Mutating a minibinder against a DUF2116 family Zn-ribbon protein

The starting design is a helical minibinder of 68 residues, and it cannot be placed with confidence anywhere on its target, a DUF2116 family Zn-ribbon domain-containing protein from Bacteroidota. All structures and binding outcomes here are predicted, and none is measured.

Target sequence: METKLCLKCKKPLKGRSDKKFCDDLCRNSFNNQAKASSNNYVRNISNALRKNRSILEGFLHDQKTLKVTRENMIDKGFQFKYHTDIFINKNRTSYYFCFEYGYLELDNDMYLIVRRND

Starting binder: SEIIEDLLVAGAQLVFDAPEDTTAEEVKEEFRRMLETMVENGEISEEEKDEAFEKGSDFIEDIMLLKR

Co-folded model of the target and the binder:
Amino acid sequence: METKLCLKCKKPLKGRSDKKFCDDLCRNSFNNQAKASSNNYVRNISNALRKNRSILEGFLHDQKTLKVTRENMIDKGFQFKYHTDIFINKNRTSYYFCFEYGYLELDNDMYLIVRRND
Amino acid sequence: SEIIEDLLVAGAQLVFDAPEDTTAEEVKEEFRRMLETMVENGEISEEEKDEAFEKGSDFIEDIMLLKR
Repeated sequence: METKLCLKCKKPLKGRSDKKFCDDLCRNSFNNQAKASSNNYVRNISNALRKNRSILEGFLHDQKTLKVTRENMIDKGFQFKYHTDIFINKNRTSYYFCFEYGYLELDNDMYLIVRRND
Repeated sequence: SEIIEDLLVAGAQLVFDAPEDTTAEEVKEEFRRMLETMVENGEISEEEKDEAFEKGSDFIEDIMLLKR
């Protein structure tokens, strides 16, 4: 005999074979937990992208382009893993973008920061 | 080298300072003249000029596309 468990509290279920939760409290709690976990993942990535964008903007201010060290980017909390777009030219040089602000690796752990028109 | 990197930054700045209707060839020519003046002033070597122009021309083309 197949014993079905509540998806939230894991207690045995009684009643209809299609029942998934003990009551509305368990169902609402489970749905809220699942939604919150999914939203946290997306929110964390979105926050990292916005922070990266803000860091690049903070370096540039009114300047059109600027050279910065990798160490300075790390000190500001820049996370190189997170970017929205990559432009790769025909010579395989990669420009990474966090929205309209971009960076490309130079020699000696230096980066060129640029801004594009969207 | 460090000097080449500084020259590449200067080349990229020429793109951003150029009027909207400026072509990539016009910006590259301005960059070349800047480098030639630096050689005449003893600030860089002919070899550094050649390397900076080759690499800077690629940067200028890329930045022109990204700026558009």

Each round mutates the working design, meaning the best one so far. Mutations are always in the binder, and since the two chains share some residue labels, target residues are marked as such.

1. D58M and D62F go into helix 3 together, and predicted affinity falls. Two acids become hydrophobic residues, but neither version has a reliable pose, so there are no contacts to explain the drop. The starting sequence remains the working design.

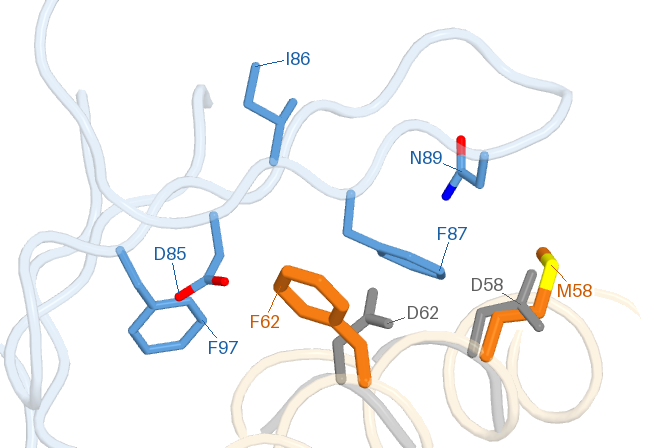
D58M and D62F near target F87 and N89, with the old binder laid onto the new pose, old side chains in gray, new ones in orange and target residues in blue. The close-ups each come from a single predicted structure, whose polar contacts are dashed; only those that persist from model to model count as bonds in the text.

2. With L66F in helix 3, predicted affinity rises sharply. The binder now has a defined pose, in which the new ring nestles among target F87, Y95, F97, V114 and R116 while its backbone hydrogen bonds to that of target N117. A broad, flat ring plausibly fills this aromatic pocket better than leucine. L66F is carried forward.

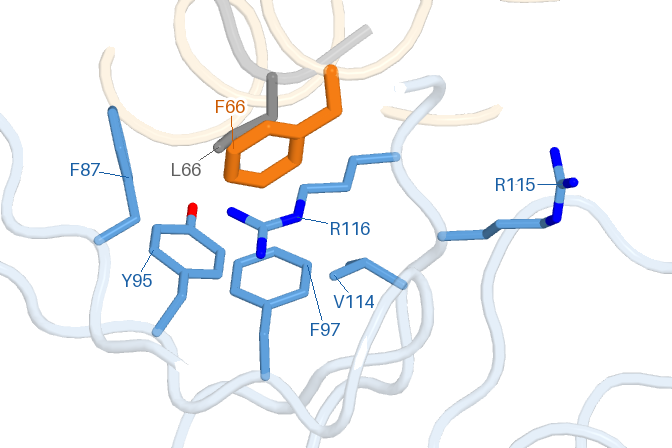
L66F among target F87, Y95, F97, V114 and R116.

3. F16I, in helix 1, lowers predicted affinity and is dropped. The phenylalanine lies against target K64, whereas isoleucine meets target L66. Binder V9 picks up target L66 and K67, and binder E2 loses its salt bridge to target K67. The cost may come from a shift of helix 1 as much as from the missing ring.

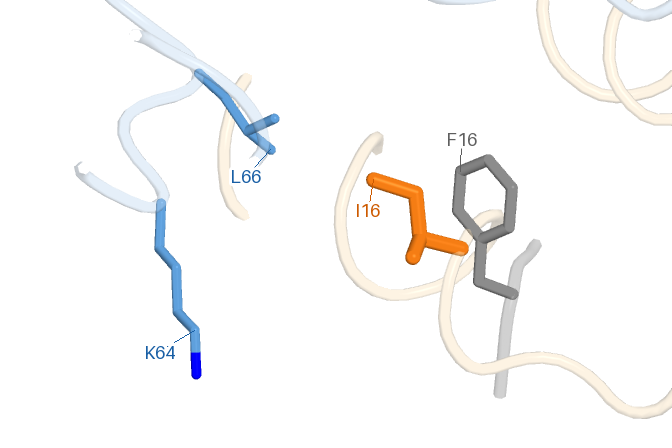
F16I beside target K64 and L66.

4. E5N and F16Y are paired in helix 1, and predicted affinity rises. Position 5 still touches target L106, but a glutamate uncomfortably near target D107 becomes a neutral amide that hydrogen bonds to that residue's backbone. Position 16 moves from target K64 to L66 and bonds to the backbone of target R115. Binder V9, A12 and Q13 gain packing, although salt bridges from binder E2 and K55 go. Either mutation could be responsible, and both join the working design.

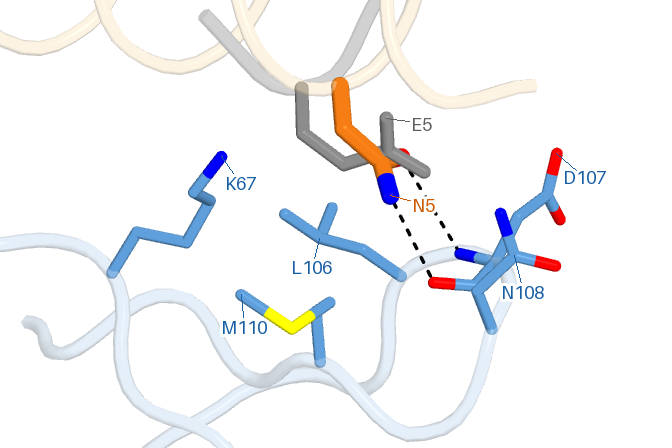
E5N near target L106 and D107.

5. F66Y in helix 3 brings a large fall in predicted affinity. Tyrosine keeps most of the phenylalanine's contacts, but both it and binder I63 lose target V114, and binder Q13 and Y16 leave target L66. The added hydroxyl is probably hard to accommodate in a mostly nonpolar pocket. Binder F66 stays.

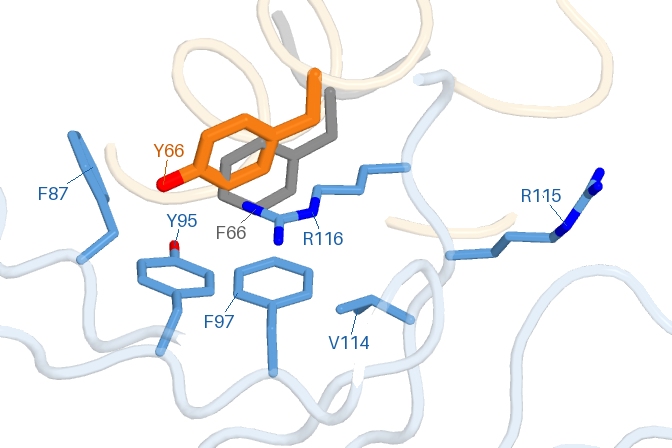
F66Y with target F87, Y95, F97 and V114.

6. D6N in helix 1 leaves predicted affinity about level. The salt bridge to target K67 becomes a hydrogen bond, and binder E2 pairs with that lysine instead, which may make up for the lost charge. The working design keeps D6.

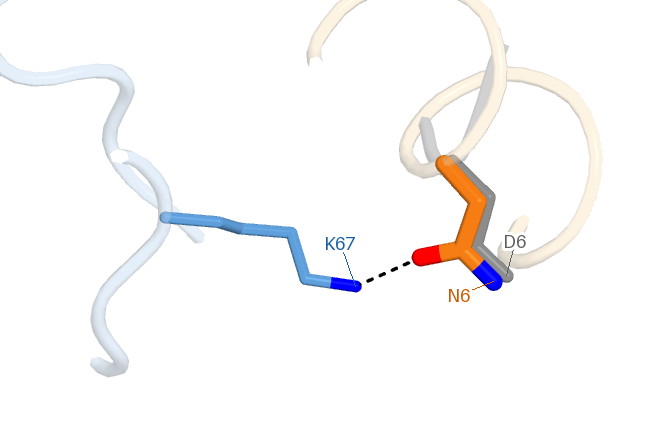
D6N next to target K67.

7. Under F66I in helix 3, predicted affinity falls. Isoleucine still reaches the target's aromatic residues but gives up target V114 and the backbone bond to target N117, and helix 1 rearranges its contacts. A side chain that branches so near the backbone seems a poor shape for this site. It is not kept.

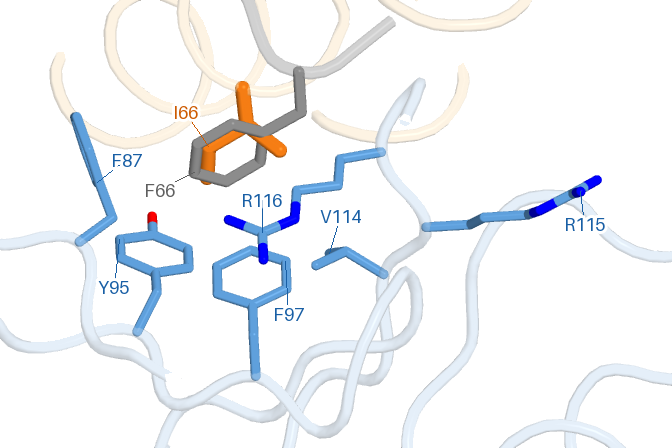
F66I with target F87, Y95, F97 and V114.

8. The mutation is D6T in helix 1, and predicted affinity drops. Threonine only grazes target K67, and no other acid takes over the salt bridge. Together with round 6, this suggests that the lysine needs a good polar partner. Binder D6 is retained.

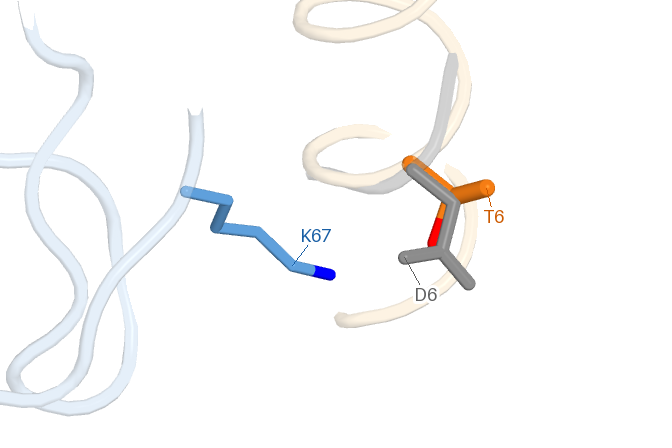
D6T next to target K67.

9. Combining D62E and F66P in helix 3 sends predicted affinity steeply down. No dependable pose remains. In the working design, D62 hydrogen bonds to target N89 and Y95 while F66 fills the pocket. Proline lacks both an aromatic ring and a backbone NH, and glutamate may overreach those bonds, but the two effects cannot be separated. Both mutations are discarded.

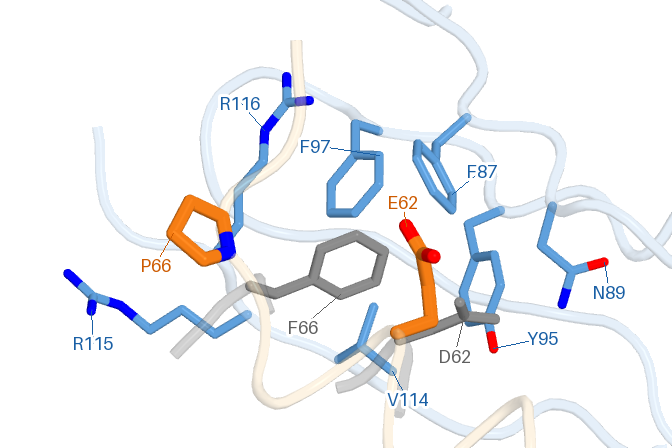
D62E and F66P laid onto the earlier design's pose, near target F87, N89, Y95 and F97.

10. F59I in helix 3 gives a large rise in predicted affinity. Phenylalanine here touches only target L112, while isoleucine packs against target L104 as well. Binder V9 also reaches target L112, and binder Q13 and Y16 move from target L66 toward T65 and K64. The compact aliphatic group appears to mesh better with the two leucines. This becomes the working design.

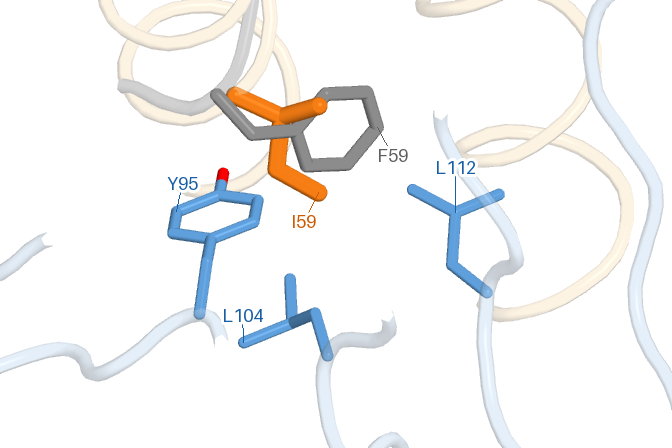
F59I against target Y95, L104 and L112.

11. After L65I in helix 3, predicted affinity is essentially unchanged. A glancing contact with target F87 firms up, but binder I63 loses target V114, so the two may cancel. The leucine stays.

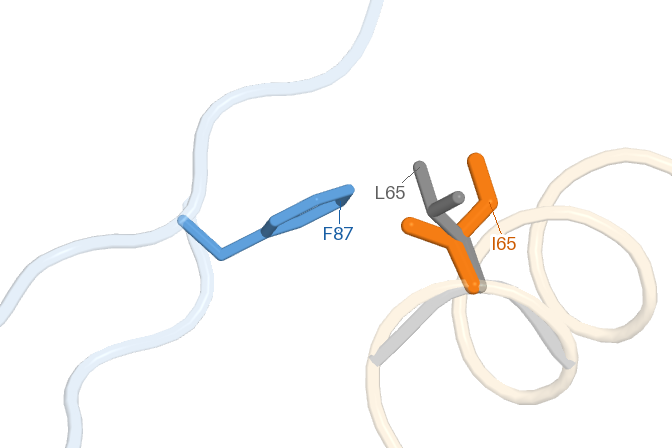
L65I beside target F87.

12. Y16F in helix 1 makes little difference to predicted affinity. The ring still rests on target K64 and T65, without the bond to the backbone of target R115, and neighboring residues lose some packing. The hydroxyl looks dispensable, hinting that E5N mattered more in round 4, though the background has changed since. Binder Y16 remains.

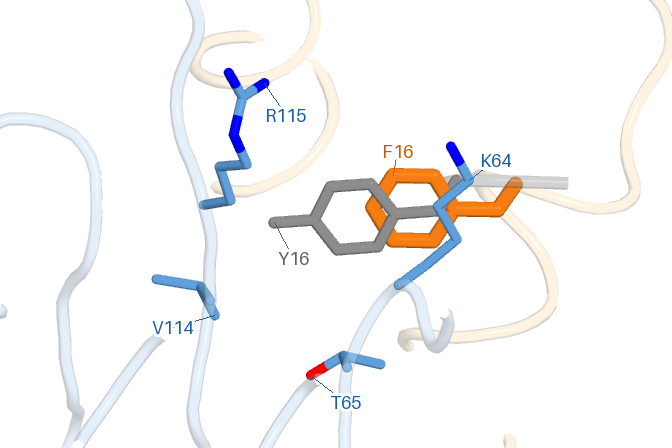
Y16F with target K64, T65 and R115.

13. When helix 1 takes A12L, predicted affinity falls a long way. Leucine keeps alanine's contact with target L112 and adds target L66, yet binder V9, Q13 and Y16 lose target L112, T65 and K64, respectively. The extra bulk likely wedges the helix out of its close fit. Alanine is kept.

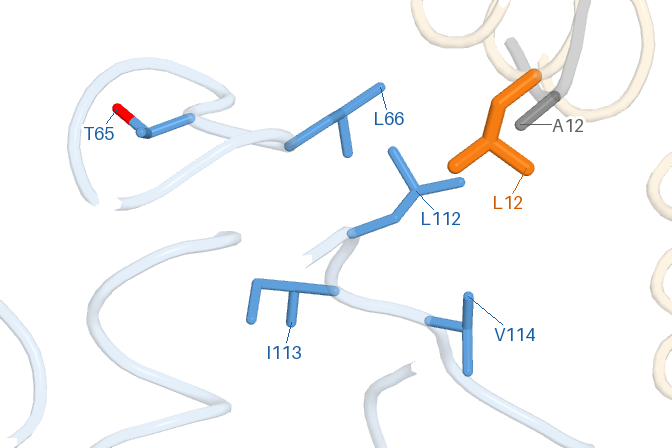
A12L near target T65, L66 and L112.

14. Y16I in helix 1 holds predicted affinity roughly steady. Isoleucine trades target K64, T65 and the R115 backbone bond for target L66. The same residue is harmful in round 3, so its effect seems to depend on the rest of the interface. The working design is unchanged.

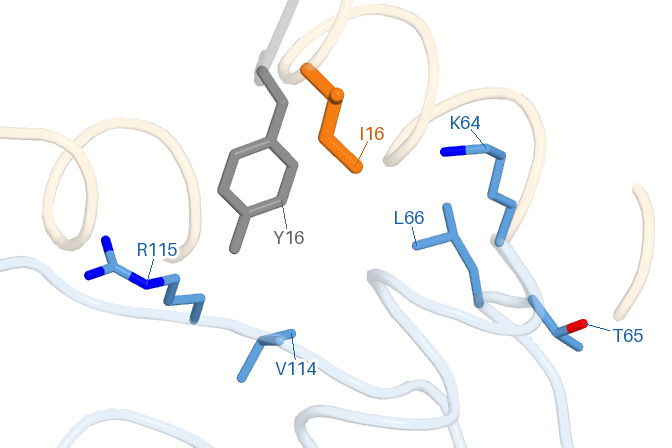
Y16I with target K64, T65, L66 and R115.

15. Q13N in helix 1 comes with L65T in helix 3, and predicted affinity hardly moves. The shorter amide still meets target T65, and threonine sits against target F87 more fully than leucine does. Binder V9 loses target L112, and binder D58 its bond to target N89, at no evident net cost. Neither mutation is adopted.

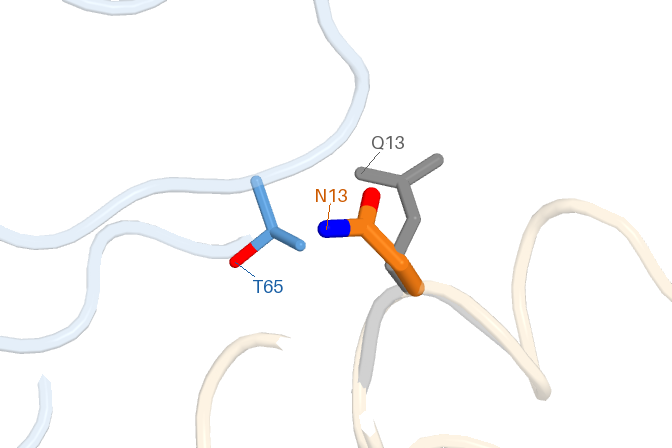
Q13N beside target T65.

16. With L8Y in helix 1 and F66L in helix 3, predicted affinity stays about the same. Position 8 remains peripheral, brushing target L106 and now D107. Leucine loses target V114 but, unlike isoleucine, keeps the backbone bond to target N117. Given round 2, this is surprising: the improved interface may depend less on the ring, or L8Y may compensate. The pair is left out.

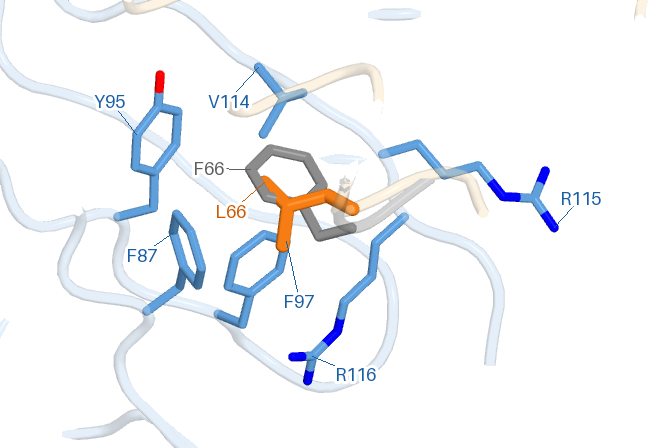
F66L among target F87, Y95, F97 and R116.

17. E61Y and K67H, both in helix 3, produce no clear change in predicted affinity. Position 61 has no lasting contact either way, and position 67 bonds to target N117 through its backbone, which histidine can do as well as lysine. Neither is carried forward.

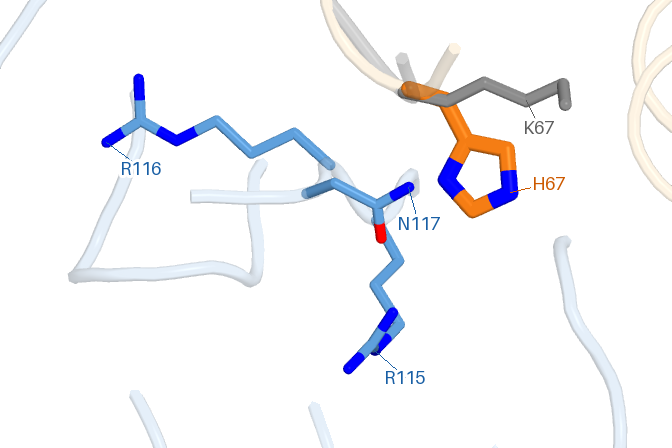
K67H near target R115, R116 and N117.

18. A12G in helix 1 and I59R in helix 3 together make predicted affinity fall heavily. Both positions lose target L112, although arginine still touches target L104, and the salt bridge from binder K55 to target D107 breaks. Glycine removes a packing methyl and tends to loosen helices, while arginine brings charge to a greasy patch. Either could do the damage, and both are rejected.

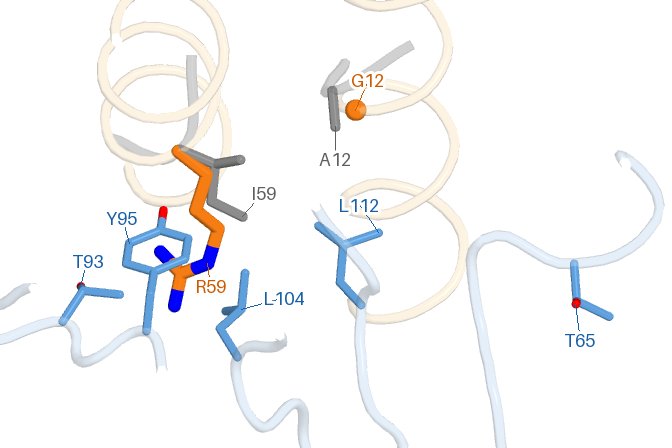
A12G and I59R with target T65, L104 and L112.

19. For L8F in helix 1, predicted affinity is about level. Like leucine, the ring merely skims target L106, so its larger surface apparently goes unused. A few helix 3 contacts slip and binder A12 gains target T65. The working design stands.

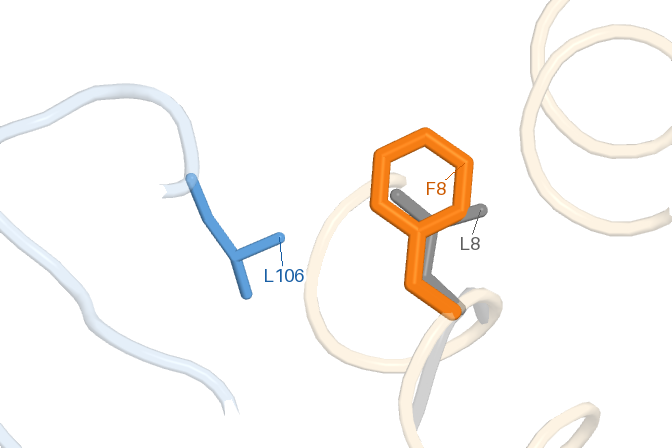
L8F beside target L106.

The best design overall comes from round 10 and carries E5N, F16Y, F59I and L66F. Its predicted affinity is far above that of the start, and its interface is modelled with confidence.

Final binder: SEIINDLLVAGAQLVYDAPEDTTAEEVKEEFRRMLETMVENGEISEEEKDEAFEKGSDIIEDIMLFKR

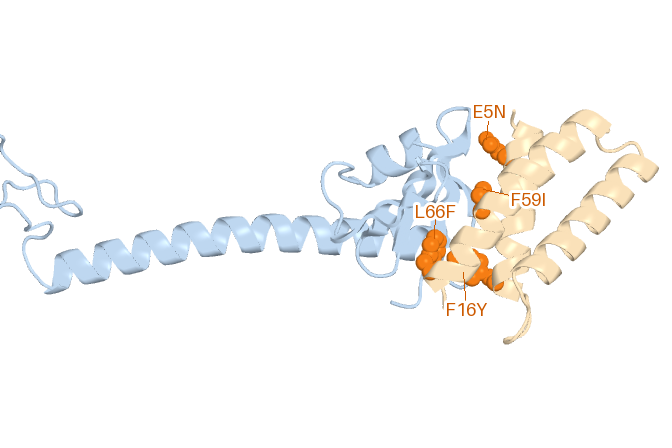
The final complex, with the target in pale blue, the binder in pale orange and side chains that differ from the start as orange spheres.

The predictions favor a binder that lays helices 1 and 3 across the target's strands with two hydrophobic anchors. One is phenylalanine at 66, in the pocket around target F87, Y95 and F97, where leucine passes only in the improved design alongside L8Y. The other is isoleucine at 59, on target L104 and L112. Alanine at 12 appears to let helix 1 sit close, with binder V9 packing beside it.

Around that core, the favored design has a neutral amide at 5 near target D107, an aspartate or asparagine at 6 for target K67, and aspartates at 58 and 62 bonding to target N89, N91 and Y95, though of these only position 6 is tested alone. Binder positions 8, 13, 16, 61, 65 and 67 tolerate the substitutions tried once both anchors are in place. The changes to avoid, by these predictions, are tyrosine or isoleucine at 66, leucine at 12, threonine at 6, and the pairs D62E with F66P and A12G with I59R.